The target was a DUF3277 domain-containing protein from Burkholderiaceae.

Target sequence: MAGTNDFSVGRDGAQLTIIDSNFGTVTINGITKFEAKPAVVKLKSVQIRGRILHKTVPDGHALSFEIDRQDPSYEQYFADAEAAYYAGLPAAAIFLTHTINNPDGTVSQYQYLDMALAPDDDGSWEGQAKVTQKFSAEAGRKIRLA

Starting binder sequence: SYEHLSKKERARLERRIIGAVMLIHYIRLDLKEMAEEGEDKDYYDLKRELREAEKEKDEDKKFDKVFKTYMRAQDVMARREAQQ

Predicted structure:
Amino acid sequence: MAGTNDFSVGRDGAQLTIIDSNFGTVTINGITKFEAKPAVVKLKSVQIRGRILHKTVPDGHALSFEIDRQDPSYEQYFADAEAAYYAGLPAAAIFLTHTINNPDGTVSQYQYLDMALAPDDDGSWEGQAKVTQKFSAEAGRKIRLA
Amino acid sequence: SYEHLSKKERARLERRIIGAVMLIHYIRLDLKEMAEEGEDKDYYDLKRELREAEKEKDEDKKFDKVFKTYMRAQDVMARREAQQ
Repeated sequence: MAGTNDFSVGRDGAQLTIIDSNFGTVTINGITKFEAKPAVVKLKSVQIRGRILHKTVPDGHALSFEIDRQDPSYEQYFADAEAAYYAGLPAAAIFLTHTINNPDGTVSQYQYLDMALAPDDDGSWEGQAKVTQKFSAEAGRKIRLA
Repeated sequence: SYEHLSKKERARLERRIIGAVMLIHYIRLDLKEMAEEGEDKDYYDLKRELREAEKEKDEDKKFDKVFKTYMRAQDVMARREAQQ
């Protein structure tokens, strides 16, 4: 198949599905930004004769999300998660599926596994400004579905 | 019957029902890839486990069973990837 003269834009990778082992699908509305950064440990070995060897080892994935608040879905999820923790429930297993529509019409799907979600910013309430909320995740693995 | 559930409990159950449908789809994609690479004991064990989970009539319990199957599928896929 010949390549295209087209390229991806942000809307092509806007399909995010989060599933929580306790709560099912995680419905956090208003996500305006998703960012995924692989983490690596970079190792260096300096040998006696001066040769330098380098190695990178995978160290998970850092995910971040920005939200323009539309409803209480963000704070309700994190309040429910906190309540489950204090009720003595084990930590939820969480994963995210990222679906990407490619310029050639094919679909790519990746899953981030072994996630821990964290609320980063509940938002600021200021006059006529929108309220921006933020959360992040650390994922242990990324795999390809399609 | 779910008529005695609170609004919050019903919403949670609805999300778990949707989650189960999505998880079944993801497990089937894993099984398809495994079948293309080789139908081994893990492939047949996962296929059987999924079939048993799909038979569960209680939607809340079904989500738990399907989620467990999905987690095991990820362990199997990770082991097979490491062997390549």

All structures and binding effects described here were predicted by computation, and none was measured.

## Round 1: Q74K

Q74K, in helix 3 of the binder, was predicted to be helpful. Gln74 had rested against target Leu113, whereas the lysine lay against target Ile143 and hydrogen-bonded to target Gln111. A long hydrocarbon stem ending in a hydrogen-bond donor probably suited this mix of nonpolar and polar neighbours. Lys74 was carried forward in the working design.

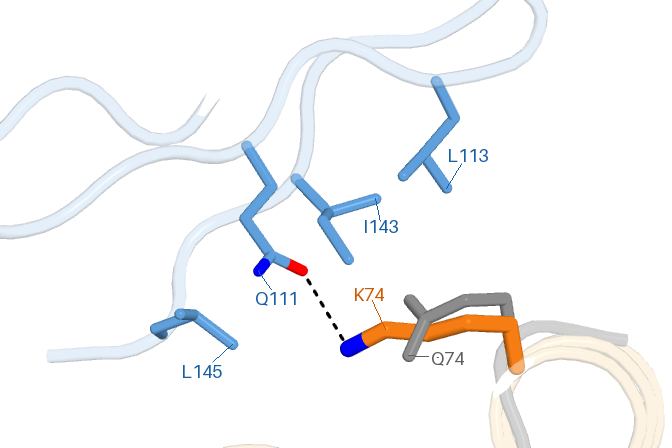
Q74K with target Gln111, Leu113, Ile143 and Leu145, showing the old side chain in gray, the new one in orange and target residues in blue. In every panel, a dashed line is a polar contact in that particular model; some don't hold up in repeat predictions, and the text doesn't count them.

## Round 2: R16S

Predicted affinity was far lower with R16S in helix 1. Arg16 had hydrogen-bonded to the backbone of Ser21 and Asn22 in a target loop, and without it the binder could not be placed reliably. Serine can also donate a hydrogen bond, but it was probably too short to span the gap. Arg16 stayed.

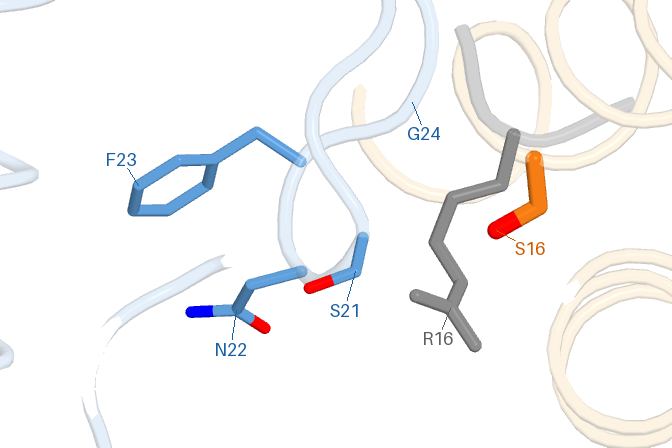
R16S, overlaid on the earlier pose, with target Ser21, Asn22, Phe23 and Gly24.

## Round 3: R16Q, F67R and K74W

Together, R16Q, F67R and K74W were expected to give a much weaker binder, and all were set aside. No dependable binding arrangement emerged. The substitutions shortened the side chain that reached the target loop, put a charge where Phe67 had met target Ile19, Ser21, Ala93 and Phe95, and placed a bulky ring where lysine had bonded to target Gln111. Any of these could have contributed.

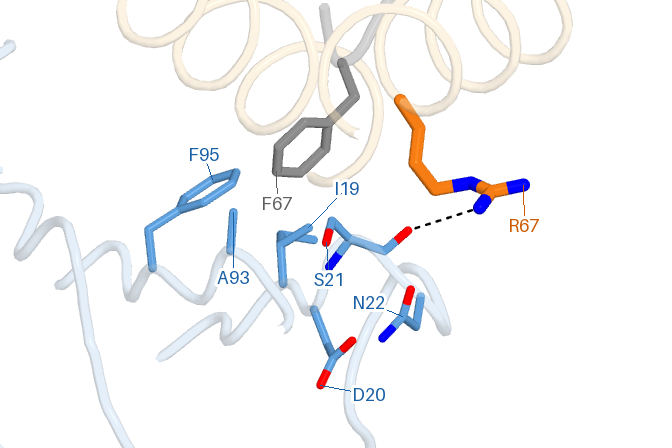
F67R with target Ile19, Ser21, Ala93, Phe95 and their neighbours.

## Round 4: F63I

The helix 3 substitution F63I was predicted to be very harmful. Phe63 had covered target Ile19, Ser21 and Gly24, where a strand runs into a loop, and the variant's position on the target was uncertain. Isoleucine is also hydrophobic, but it is smaller and branched, so the reach and flat shape of the ring may have mattered. Phe63 was retained.

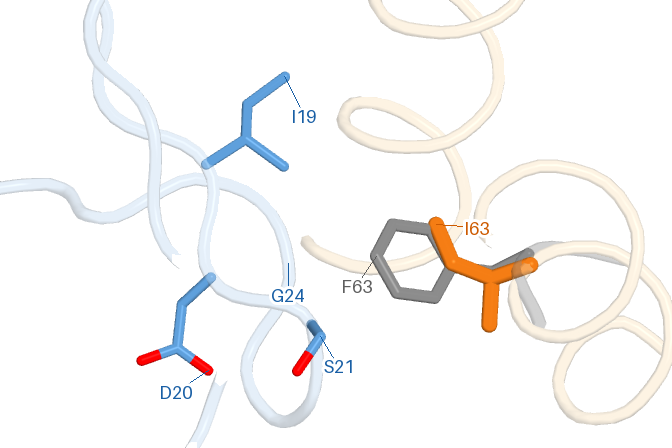
F63I, overlaid on the earlier pose, with target Ile19, Asp20, Ser21 and Gly24.

## Round 5: F63Y

With F63Y, predicted affinity fell far below that of the working design. The ring was preserved, yet no reliable complex was obtained. The added hydroxyl may have been crowded, or buried without a partner, near target Ile19, Ser21 and Gly24. Taken with the isoleucine result, this suggested a close fit for phenylalanine, which stayed.

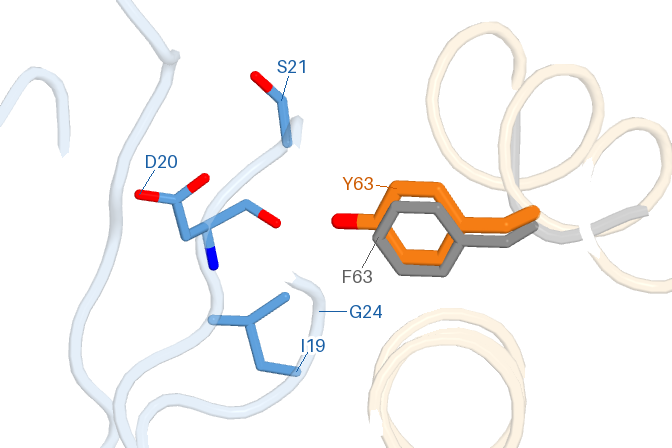
F63Y, overlaid on the earlier pose, with target Ile19, Asp20, Ser21 and Gly24.

## Round 6: Y26W

The modelled interface deteriorated with Y26W in helix 1. Tyr26 had contacted target Phe95, Thr97 and Leu145 and hydrogen-bonded to Thr97. Tryptophan still touched Phe95 and Thr97 and reached target Ile19, but it lost Leu145 and the hydrogen bond. The bond from binder Lys74 to target Gln111 also disappeared, suggesting that the larger ring disturbed its surroundings. Tyr26 was kept.

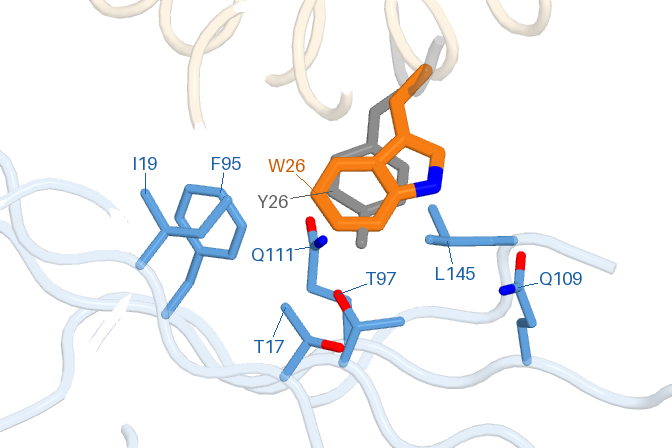
Y26W with target residues including Ile19, Phe95, Thr97, Gln111 and Leu145.

## Round 7: Y70F

Y70F in helix 3 raised predicted affinity and entered the working design. Phenylalanine preserved the ring's packing against target Phe95 and Gln111 while giving up the hydrogen bond to Gln111. Elsewhere, binder Arg15 gained a hydrogen bond to the backbone of target Phe23 and lost one from its own backbone to target Thr25. A hydroxyl must shed water to enter an interface, and the bond made by Tyr70 may not have repaid that cost.

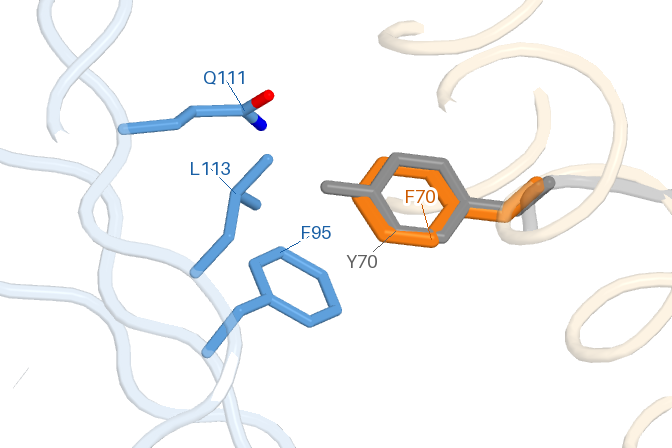
Y70F with target Phe95, Gln111 and Leu113.

## Round 8: Y26D

The Y26D variant was expected to be a much weaker binder and was dropped. Aspartate hydrogen-bonded to target Gln111 but replaced none of tyrosine's contacts with target Phe95, Thr97 and Leu145. Binder Leu29 also lost touch with Leu145. A short, charged side chain seemed poorly suited to this largely nonpolar strand surface, even with a polar partner available.

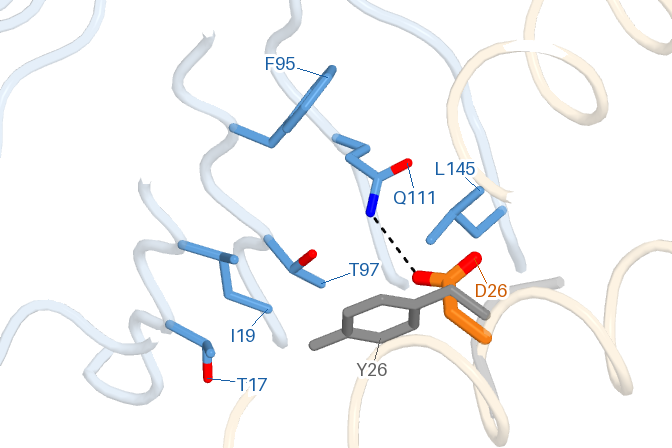
Y26D with target Phe95, Thr97, Gln111, Leu145 and nearby residues.

## Round 9: Y26Q

Y26Q caused a large deterioration in the modelled interface. Glutamine only grazed target Gln111 and Leu145, and binder Leu29 again lost its contact with Leu145. Because glutamine is neutral, charge alone could not explain the losses at this position. The variants instead pointed to the value of tyrosine's particular ring size and its bond to target Thr97, and Tyr26 remained.

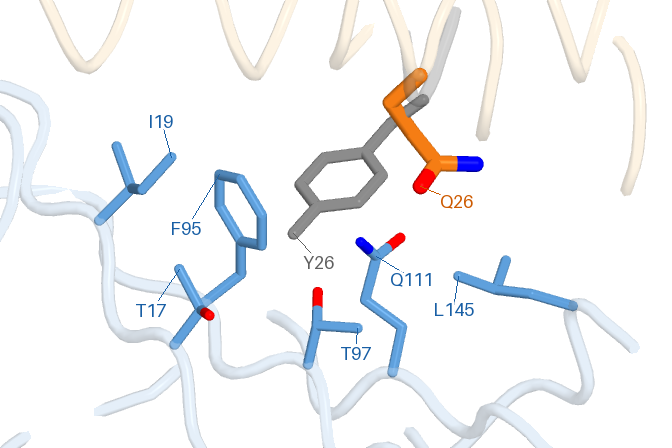
Y26Q with target Phe95, Thr97, Gln111, Leu145 and nearby residues.

## Round 10: E49M

E49M in helix 2 was predicted to be harmless, with no clear benefit. Neither glutamate nor methionine made lasting contact with the target, which probably explained why exchanging a charged side chain for a nonpolar one mattered so little. The working design kept Glu49.

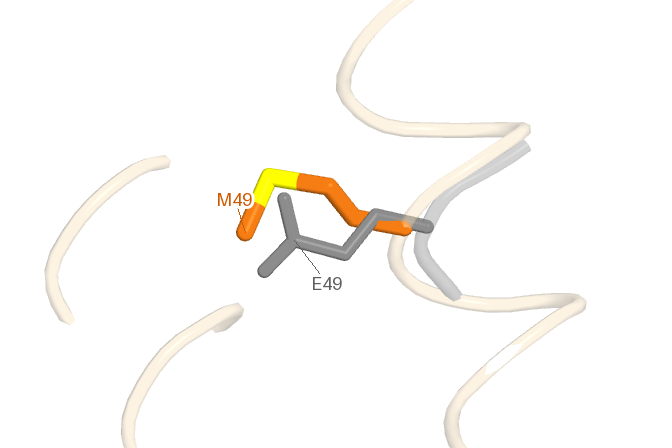
E49M, with no target residue near enough to be drawn.

## Round 11: Y26S, F70Y and K74Q

Combining Y26S, F70Y and K74Q lowered predicted affinity sharply. The variant had no trustworthy placement and was discarded. It reversed both earlier gains in helix 3 and left only a small serine where the Tyr26 ring had met target Phe95, Thr97 and Leu145. The result agreed with earlier rounds, although the share of each substitution could not be separated.

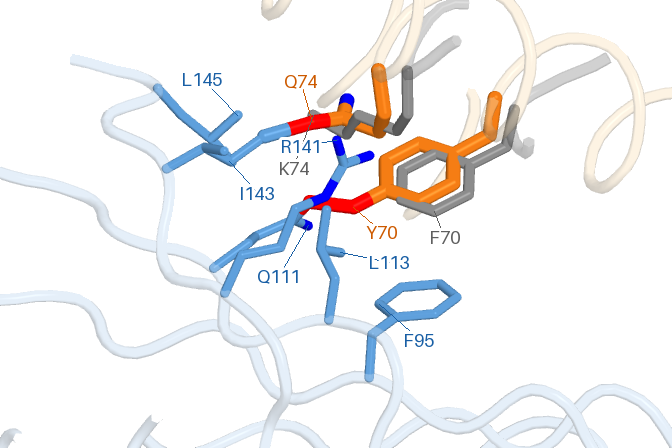
K74Q and F70Y with target Phe95, Gln111, Leu113, Arg141, Ile143 and Leu145.

## Round 12: F70M

F70M was predicted to be harmful. Phe70 had lain against target Phe95 and Gln111, while methionine reached only Phe95. Binder Tyr26 also lost its hydrogen bond to target Thr97. A rigid ring may have filled this space and supported the neighbouring contacts better than a flexible chain, and Phe70 stayed.

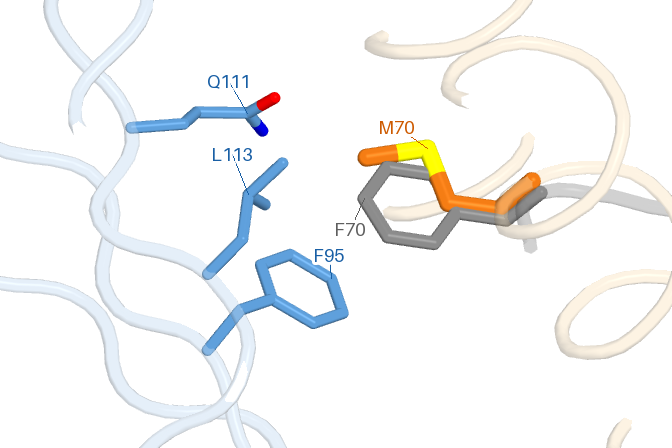
F70M with target Phe95, Gln111 and Leu113.

## Round 13: F67N

A much weaker binder was expected from F67N in helix 3. Phe67 had spanned target Ile19, Ser21, Ala93 and Phe95, and with asparagine the binding arrangement became uncertain. A small polar amide probably could not cover this mostly hydrophobic patch or make up for the water it would have to shed. The substitution was not adopted.

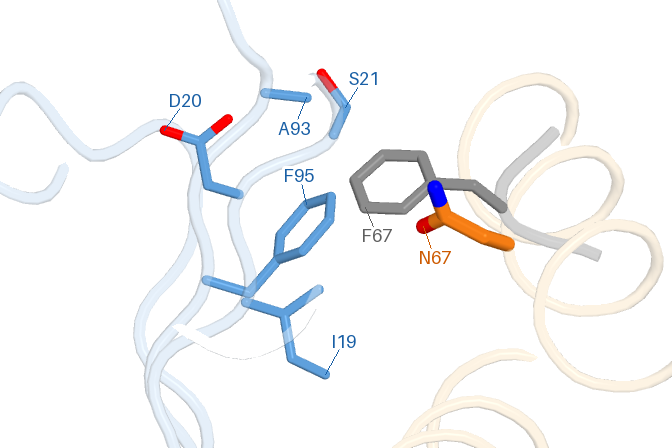
F67N with target Ile19, Asp20, Ser21, Ala93 and Phe95.

## Round 14: G19I, M22L and K74L

As a group, G19I, M22L and K74L were predicted to be very harmful and were rejected. In helix 1, binder Gly19 had only brushed target Ile19 and Thr25, while Met22 had contacted target Thr17 and Ile19. Isoleucine may have crowded the space that glycine left, and leucine at position 74 could not reproduce lysine's hydrogen bond to target Gln111. Without a reliable complex, both explanations remained tentative.

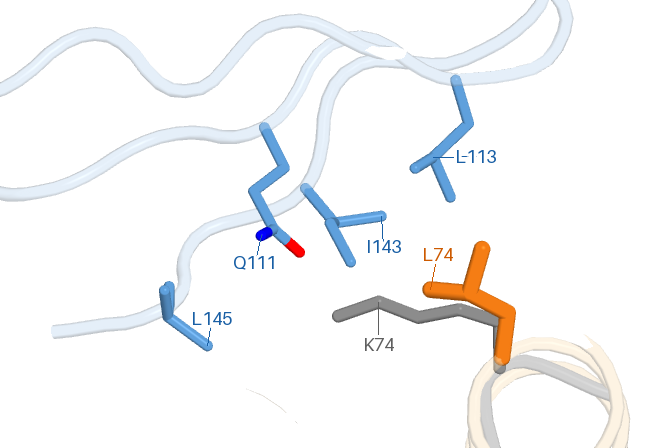
K74L, overlaid on the earlier pose, with target Gln111, Leu113, Ile143 and Leu145.

## Round 15: Y26M, F67L and M77I

Predicted affinity dropped steeply with Y26M, F67L and M77I. The variant could not be positioned with confidence, and the working design was unchanged. Tyr26 and Phe67 had both pressed against target Phe95, whereas Met77 in helix 3 had no persistent target contact. Losing the aromatic rings was a plausible cause, despite their hydrophobic replacements, but none of these substitutions was tested alone.

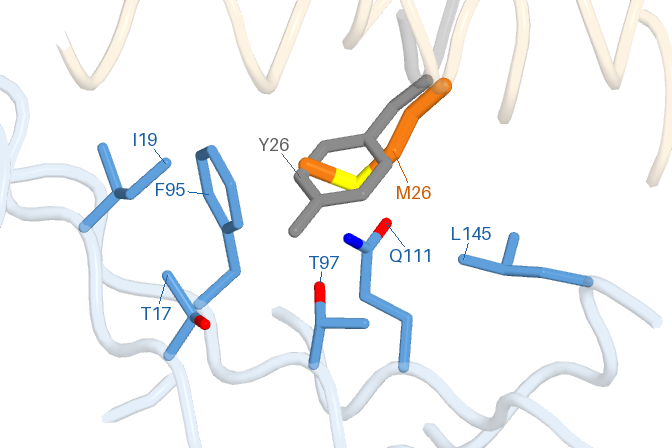
Y26M with target Phe95, Thr97, Leu145 and nearby residues.

## Round 16: M22L, L29M and D75E

With M22L, L29M and D75E, the modelled interface improved, and all three joined the working design. In helix 1, Leu22 kept methionine's contact with target Ile19 but lost target Thr17, and Met29 lay against target Leu145 as leucine had. Position 75 in helix 3 made no lasting contact before or after.

These contacts did not explain the gain, and no single substitution could be credited. M22L had also appeared in round 14, which illustrated how little a combined result says about any one member.

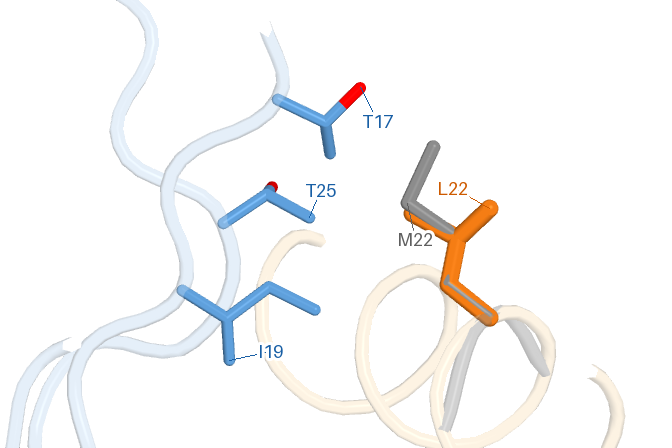
M22L with target Thr17, Ile19 and Thr25.

## Round 17: I18E

I18E in helix 1 left predicted affinity about the same. Ile18 had leaned on Thr25 in the target loop, and glutamate maintained that contact while adding a hydrogen bond to it. The cost of partly removing water from a carboxylate may have cancelled the benefit of the bond. The working design retained Ile18.

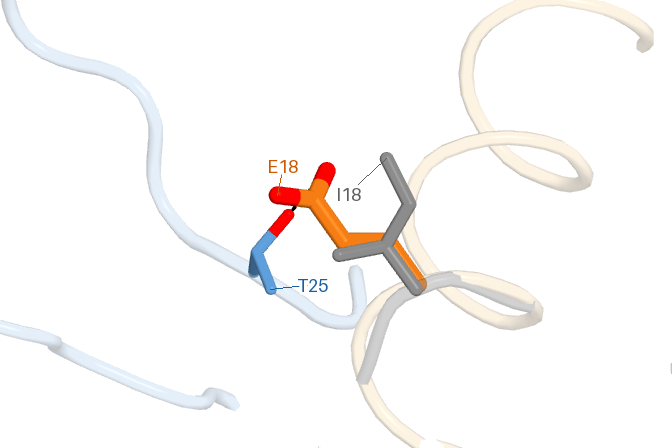
I18E with target Thr25.

## Round 18: E3S

E3S, in a loop near the binder's N-terminus, was predicted to be neutral. Neither residue engaged the target consistently, and both are polar enough to sit comfortably in water. The substitution was not carried forward.

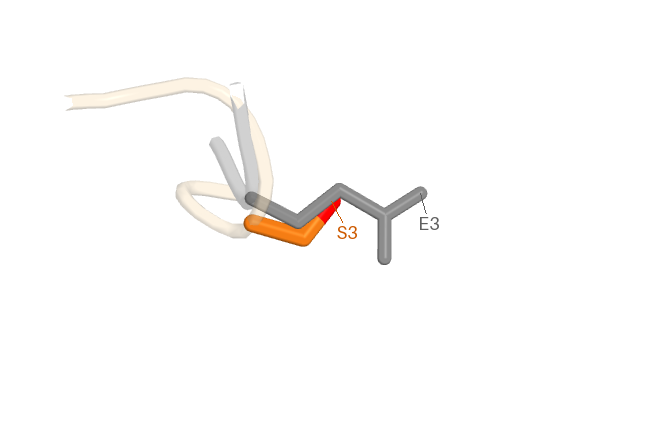
E3S, with no target residue near enough to be drawn.

## Round 19: I18E, E39P and E54L

The variant carrying I18E, E39P and E54L was expected to bind far more weakly and was discarded. Its placement on the target was unresolved. I18E alone had been harmless, which pointed to the other substitutions or to the combination. Neither Glu39, in a binder loop, nor Glu54, in helix 2, had made lasting target contact, so the contacts offered no explanation. Proline's restricted backbone or the new leucine may have disturbed the binder's own fold.

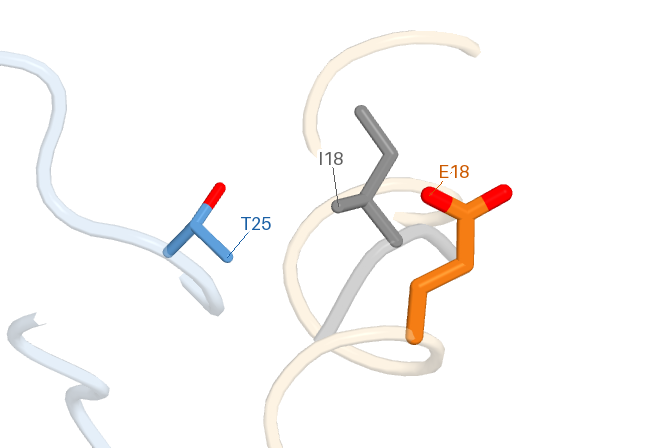
I18E, overlaid on the earlier pose, with target Thr25.

## The final design and what the target favored

The best design overall came from round 16 and carried M22L, L29M, Y70F, Q74K and D75E. It was predicted to be a far better binder than the starting design, and its interface was modelled with confidence.

Final binder sequence: SYEHLSKKERARLERRIIGAVLLIHYIRMDLKEMAEEGEDKDYYDLKRELREAEKEKDEDKKFDKVFKTFMRAKEVMARREAQQ

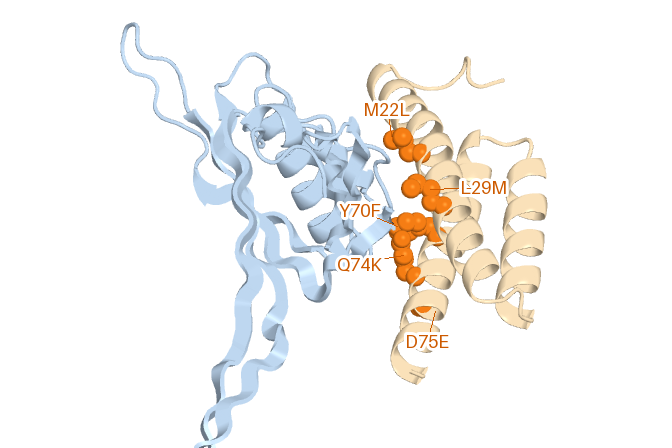
The whole final complex, with the target in pale blue, the binder in pale orange and side chains that differ from the start as orange spheres.

The predictions favored an aromatic core on binder helices 1 and 3, covering the target surface around Ile19 and Phe95. Phenylalanine was preferred at binder positions 63, 67 and 70, and tyrosine at 26, where it also hydrogen-bonded to target Thr97. Nonpolar Leu22, Leu23 and Met29 completed the binder's cover of target Ile19, Phe95 and Leu145.

Around this core, the predictions favored long hydrogen-bond donors: Arg16 for the backbone of target Ser21 and Asn22, and Lys74 for target Gln111, with additional packing against target Leu113 and Ile143. Binder Arg12 and Arg15 also held the target loop, while Lys8 and Glu81 formed salt bridges with target Asp80 and Arg141, respectively, though these positions were never varied. Binder positions 3, 18 and 49 tolerated the single substitutions tried.

The predictions argued against replacing the core rings with small, polar or flexible side chains, enlarging Tyr26, adding a hydroxyl at 63 or 70, or shortening Arg16. They also suggested caution with changes that could disturb the binder's fold, even away from the interface. Against this target, they favored preserving well-fitted aromatic packing over simply adding hydrogen bonds.